Scientist: The target is chicken RecQ-mediated genome instability protein 2: MAGEAASPPLKVLAAQLRAAGRGAGGTWRLSRTETGRAPLCLRAVWMQGTVLQVERGGGGSARLRDGSGHFTVLGVEDVPRGRPCLSAGKYVMVMGMVRACSPEPVLRAIKMTDLSENPVHEEMWGLEVEELHRVIP

The starting binder is a nanobody, numbered sequentially along its chain: QVQLQESGGGLVQPGGSLRLSCAASGFTLSKYDMSWVRQAPGEGREWVSYIDYEDGSAYYADSVKGRFTIARDNVKNTLYLLMDSLKSDDTAVYYCARRPGLNTYVGGRSRGAVWGQGTQVTVSS

Predicted structure:
């Protein structure tokens, strides 16, 4: 059954990724023991955060923060609309593949969007993550 | 009830120094990431500095790096921006801002961004 391959990327916070456990085959998993539900597989994720540090060259990278912790995004210059996001102070959304979870999460960027023009995005992100985790079976 | 009040702005010559203060009331400053943002006449807001609440790590825009220092005093519930080697390009209204917390809406009140009313800094010879 190919249902797992078709699943949409999960919305997550940096602290959730940092706390992820290792599953079979080298995958990362987010525990949901508090509700008695199966762990979530962390392959592709959506994250948002403020860009705090940037490094140009080598595909470009940025260190971001979402109020729960820091995370690093690699390959920013390699994706559409990534280059404008390589600017400290921008608030951005990233879809990426998880490369590492601790001591600090690392993503390889697939999509990026500058969300700076509408401050509601940052205000709502934690609630969006919480709601998604609540409704996934 | 949640408020940020900036002070310490003024007129200063190039090369001079100022310390801006941002008094927080209605919330505990050390539980939120905080930032300074500035707006020059006729321009959009420019991010200046950011301090994370967990370990106090500080970050700066390239335009101010090495000249400005963000700091907080958790006892006085006050955020500071120490500005040295001021240039005419630093002329702006400076705002402090509370960044949203993880759960940004509780009980009909947002725990989201809070802005002060700003303090004017003018660097002129």
């Amino acid at each position: 059954m190919a249902g797992e391959a078709a699943s949409p990327p999960l919305k997550v916070l940096a602290a959730q990724l940092r706390a992820a456990g290792r599953g079979a085959g080298g995958t990362w998993r987010l525990s949901r023991t508090e509700t008695g539900r199966a762990p979530l597989c962390l392959r592709a994720v959506w994250m948002q955060g403020t860009v705090l540090q940037v490094e140009r060259g080598g595909g470009g990278s940025a260190r971001l923060r979402d109020g729960s912790g820091h995370f690093t995004v690699l390959g920013v210059e390699d994706v559409p609309r990534g280059r404008p996001c390589l600017s400290a102070g921008k608030y951005v959304m990233v879809m990426g593949m998880v490369r590492a979870c601790s001591p600090e999460p690392v993503l390889r960027a697939i999509k990026m969007t500058d969300l700076s023009e509408n401050p509601v995005h940052e205000e709502m992100w934690g609630l969006e993550v919480e709601e998604l985790h609540r409704v996934i079976p | 009830q949640v408020q940020l009040q900036e002070s310490g702005g003024g007129l200063v010559q190039p090369g001079g120094s100022l310390r801006l203060s941002c008094a927080a009331s209605g919330f505990t400053l050390s539980k939120y990431d905080m930032s300074w943002v500035r707006q020059a006449p006729g321009e959009g807001r420019e991010w200046v500095s950011y301090i994370d609440y967990e370990d106090g790590s500080a970050y700066y825009a390239d335009s101010v790096k090495g000249r400005f220092t963000i700091a907080r005093d958790n006892v006085k519930n006050t955020l500071y921006l120490l500005m040295d080697s001021l240039k005419s390009d630093d002329t702006a209204v400076y705002y402090c801002a509370r960044r949203p917390g993880l759960n940004t809406y509780v009980g009909g009140r947002s725990r989201g961004a809070v802005w002060g009313q700003g303090t004017q800094v003018t660097v002129s010879s």

Where does it sit?

Colleague: Across strands, loops and a helix. Binder Y50 and Y59 cover target L52, D33 and E54 form salt bridges with target R65, and CDR3 reaches the target's G67 loop and helical E122 and E123. All structures and outcomes here are computed predictions, with no binding measured.

Scientist: How does the first round, Y53->R/G101->A/L102->Y, fare?

Colleague: It underperforms the start in silico, so the start remains the baseline. Binder Y102 gains contact with target L13, W125 and G126, but R53 puts a positive charge beside target R65. The pose shifts, and R65 trades its salt bridge with binder E54 for one with D52.

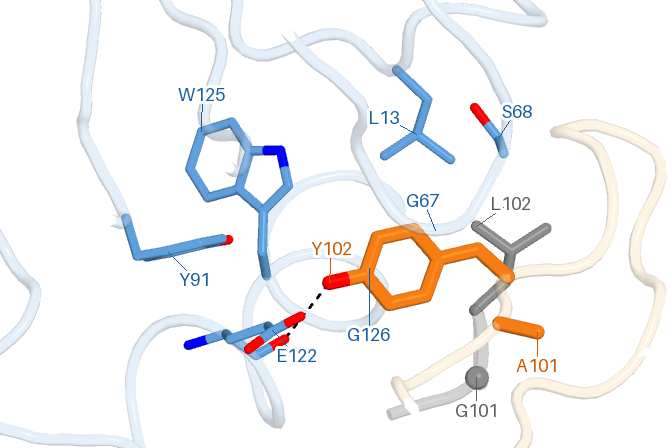
L102->Y and G101->A near target L13, G67 and W125, with old side chains gray, new ones orange and target residues blue. In every panel, a dashed line is a polar contact in that particular model; a bond that most other predictions lack is treated as absent in the text.

Scientist: What about R99->L/P100->G/L102->G?

Colleague: Predicted affinity is far lower, and the binder cannot be placed reliably. Losing R99's salt bridge to target E122, along with the packing of binder P100 and L102, may leave CDR3 unanchored.

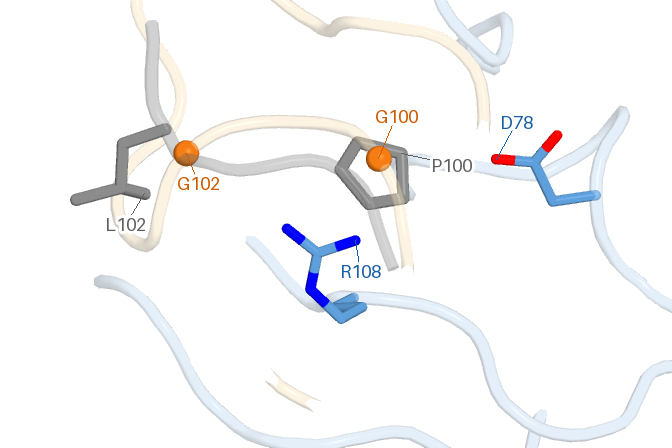
L102->G and P100->G, with the old binder overlaid on the new pose, near target D78 and R108.

Scientist: And R99->N/P100->R/T104->Y?

Colleague: It underperforms by a wide margin in silico, with no dependable pose. Binder T104 only grazes target L127 in the baseline, so disturbing R99 and P100 at the acidic helix seems the likelier cause, though neither is isolated.

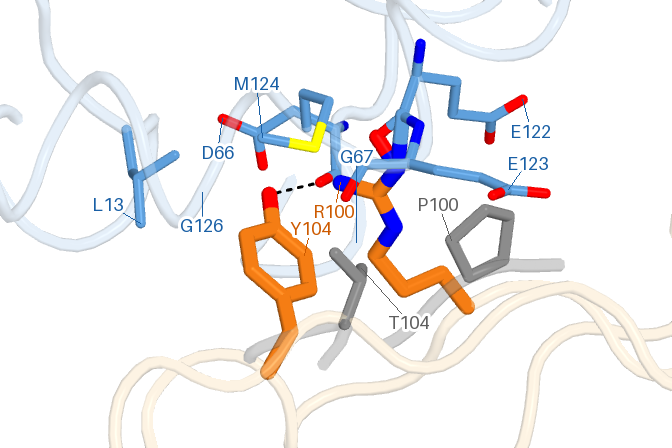
P100->R and T104->Y near target G67, E122 and E123.

Scientist: What does Y50->V/P100->H/G112->R do?

Colleague: Predicted affinity is again much lower, and the placement is uncertain. Valine probably cannot cover target T50 and L52 as tyrosine does, while histidine and arginine may crowd the helix around target E123.

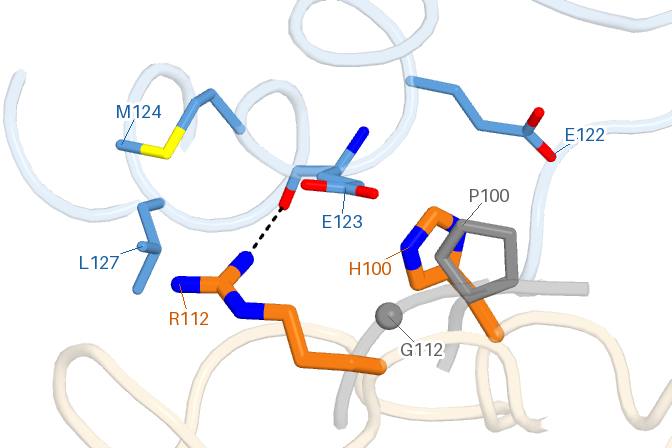
P100->H and G112->R near target E122, E123 and L127.

Scientist: How about D52->I/Y53->R/L102->Y?

Colleague: This outperforms the start in silico and becomes the baseline. In a shifted pose, binder I52 lies against target R65 and H70, as aspartate does, but offers a nonpolar surface. Binder R53 and Y102 hydrogen-bond to the backbone of target G67, and the tyrosine extends to target L13 and G126. Two replacements recur from the first round, which suggests I52 matters.

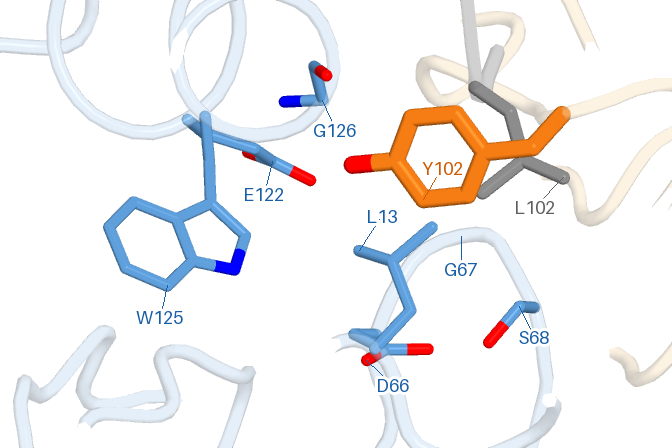
L102->Y near target L13, G67, S68 and G126.

Scientist: What happens with Y102->G alone?

Colleague: Predicted affinity is about unchanged, and the baseline keeps tyrosine. Glycine only brushes target G67, but binder Y105 picks up contacts with target L13, G67 and G126, possibly compensating for the missing ring.

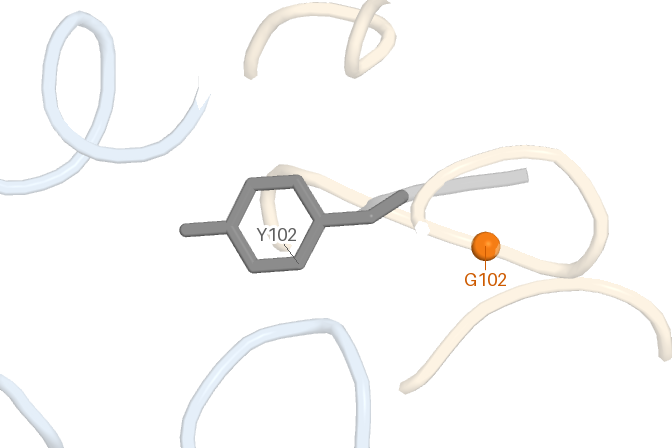
Y102->G, with the old binder overlaid on the new pose.

Scientist: And G101->A by itself?

Colleague: Predicted affinity is higher, so A101 joins the baseline. Like glycine, it hardly meets target G67, but binder Y102 gains a hydrogen bond to the backbone of target E122. Alanine may steady the loop. This design differs from the first round's only by D52->I, which shows isoleucine's value in this setting.

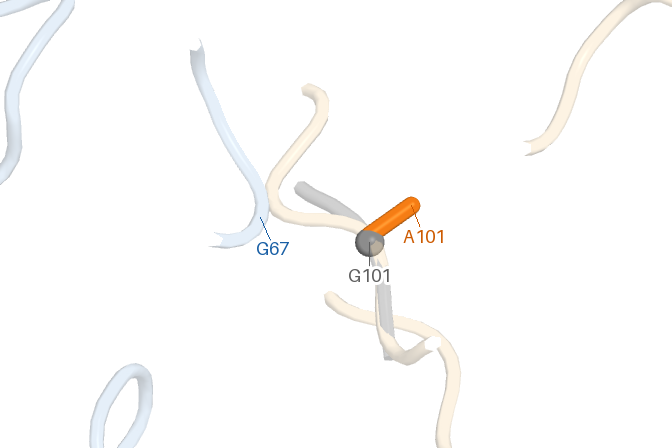
G101->A beside target G67.

Scientist: What does K31->D do in CDR1?

Colleague: It underperforms in silico and is dropped. Neither side chain holds a lasting contact with the target. Binder I52 loses touch with target H70, and Y102 loses its bond to target E122, but the contacts don't explain how the effect travels.

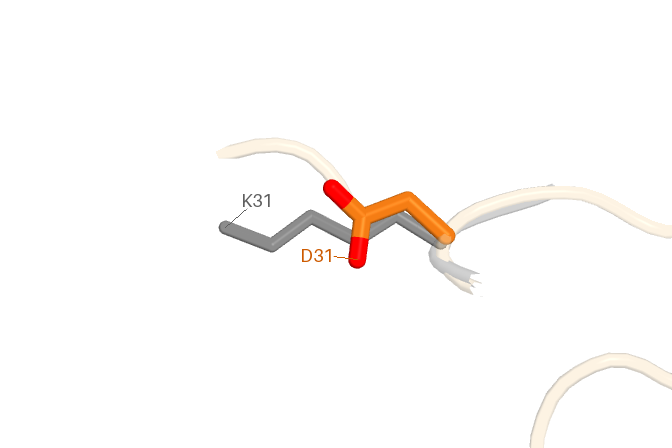
K31->D on the binder.

Scientist: How does R99->H/G107->S/A113->K compare?

Colleague: It outperforms the baseline in silico, and all three replacements carry forward. Binder K113 lies against target E122 and forms a salt bridge with it, whereas alanine only skims target E123. Binder position 99 exchanges its own salt bridge to E122 for a hydrogen bond, Y102 loses its bond to that residue's backbone, and position 107 still has no stable contact. Giving the glutamate two polar partners may help, but no single replacement can take the credit.

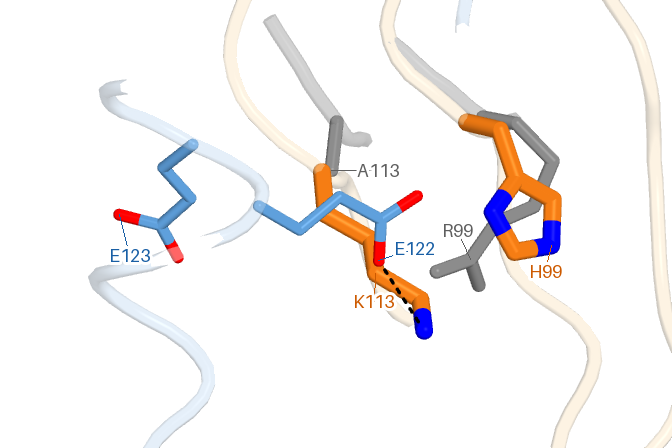
A113->K and R99->H near target E122 and E123.

Scientist: What about Y102->W?

Colleague: It ties with the baseline in silico, so tyrosine stays. Tryptophan keeps the backbone hydrogen bond with target G67 and the contact with G126, but loses L13. The larger ring seems to offer no net gain.

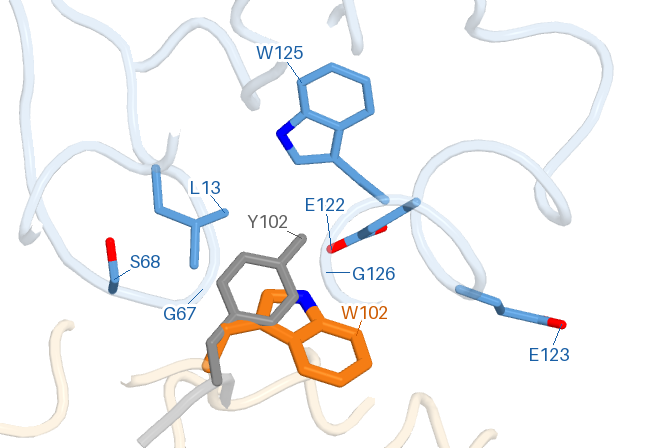
Y102->W near target L13, G67 and G126.

Scientist: And Y102->S?

Colleague: Predicted affinity is lower. Serine preserves the backbone bond to target G67 but gives up the packing against L13, G67 and G126. Binder Y105 does not step in as it does in the Y102->G round, which may explain the difference, although the baselines also differ.

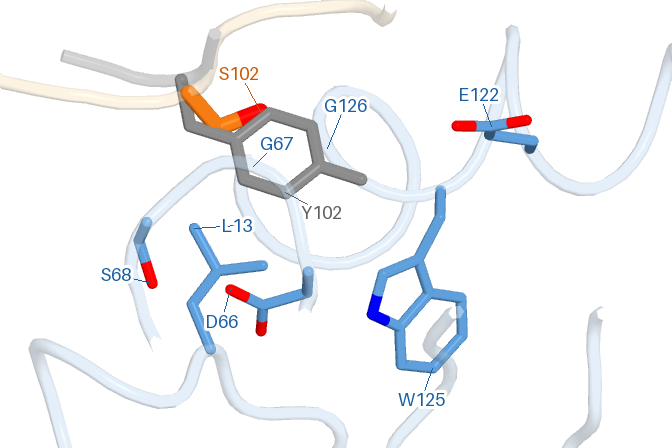
Y102->S near target L13, G67 and G126.

Scientist: What comes of I52->D/R53->K/Y102->G?

Colleague: It underperforms heavily in silico. The pose moves, binder D52 touches target R65 but not H70, and G102 loses the backbone bond to target G67 and most of the packing. Binder K53 retains arginine's contacts, so the other two replacements are more plausible causes.

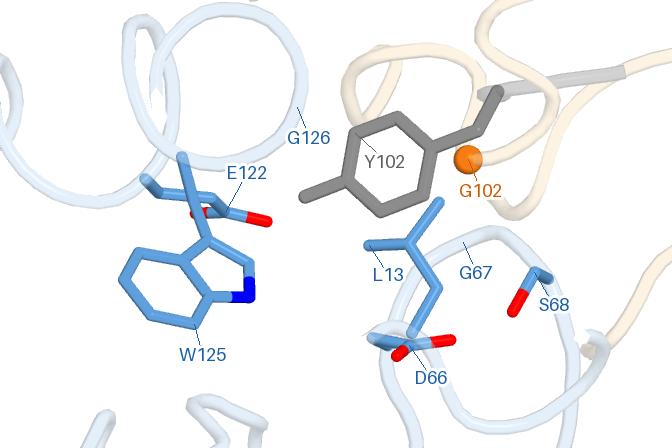
Y102->G near target L13, G67 and S68.

Scientist: And I52->D/H99->Y/Y102->F?

Colleague: Predicted affinity is far lower, with no trustworthy pose to interpret. Phenylalanine is a conservative replacement, so I suspect the charge at binder position 52 or the bulkier ring at 99, beside target E122. This round cannot separate them.

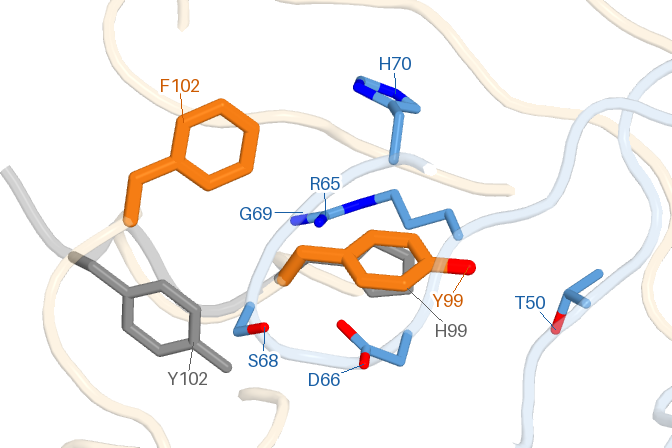
Y102->F and H99->Y, with the old binder overlaid on the new pose, near target R65, S68 and H70.

Scientist: How does Y59->N/P100->S/A101->L do?

Colleague: In silico, it greatly underperforms the baseline. Binder N59 still meets target L52 and bonds to its backbone, but lacks tyrosine's contacts with target Q53 and R63. Binder S100 gives up proline's contact with target E122, and L101 still only grazes G67. Both the strand and helix contacts seem to suffer.

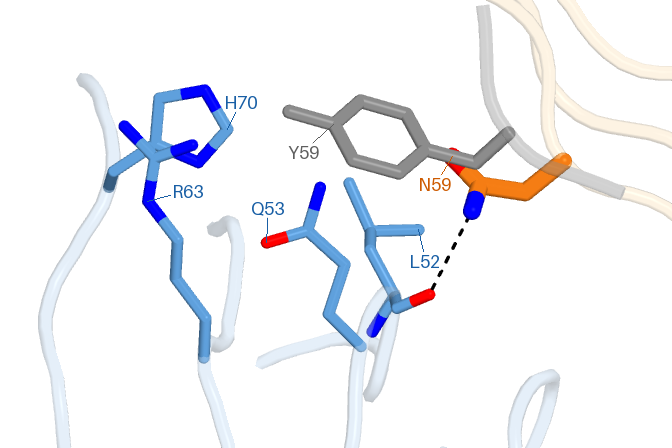
Y59->N near target L52, Q53, R63 and H70.

Scientist: What about I52->N alone?

Colleague: Predicted affinity is much lower, so isoleucine stays. Asparagine hydrogen-bonds to target R65 and H70 where isoleucine rests against them. Arginine and histidine have flat faces that can suit a nonpolar neighbour, and the new bonds may not repay the cost of stripping water from an amide.

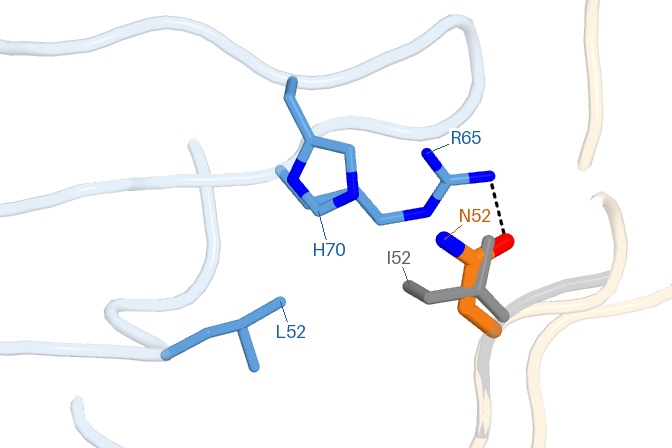
I52->N near target L52, R65 and H70.

Scientist: Which design is best overall?

Colleague: The one carrying D52->I/Y53->R/R99->H/G101->A/L102->Y/G107->S/A113->K. Its predicted affinity is far higher than the start's, and its interface is modelled with confidence: QVQLQESGGGLVQPGGSLRLSCAASGFTLSKYDMSWVRQAPGEGREWVSYIIREDGSAYYADSVKGRFTIARDNVKNTLYLLMDSLKSDDTAVYYCARHPAYNTYVSGRSRGKVWGQGTQVTVSS

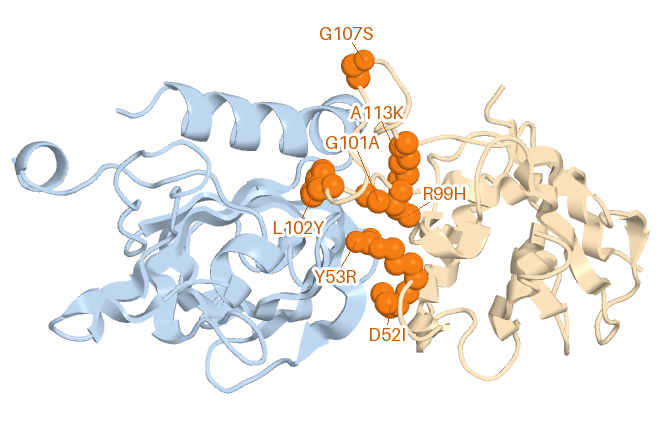
The final complex, with the target pale blue, the binder pale orange and side chains that differ from the start as orange spheres.

Scientist: So what does this target want from a binder?

Colleague: On the strands, the predictions favor nonpolar I52 against target R65 and H70, with binder D33 and E54 supplying the salt bridges to R65. The best design also keeps aromatic Y50 and Y59 over target L52, and W47 against target A88 and G89, though none of these rings is tested alone.

At the target's G67 loop, they favor alanine over glycine at binder position 101, and tyrosine or tryptophan at 102, although glycine there is tolerated when Y105 fills in. At the helix, they favor binder H99, P100 and K113 as a group, offering target E122 a hydrogen bond, packing and a positive charge.

They argue against aspartate or asparagine at binder position 52, aspartate at 31 and serine at 102. Every combination that replaces P100 also has far lower predicted affinity, so that proline is best kept.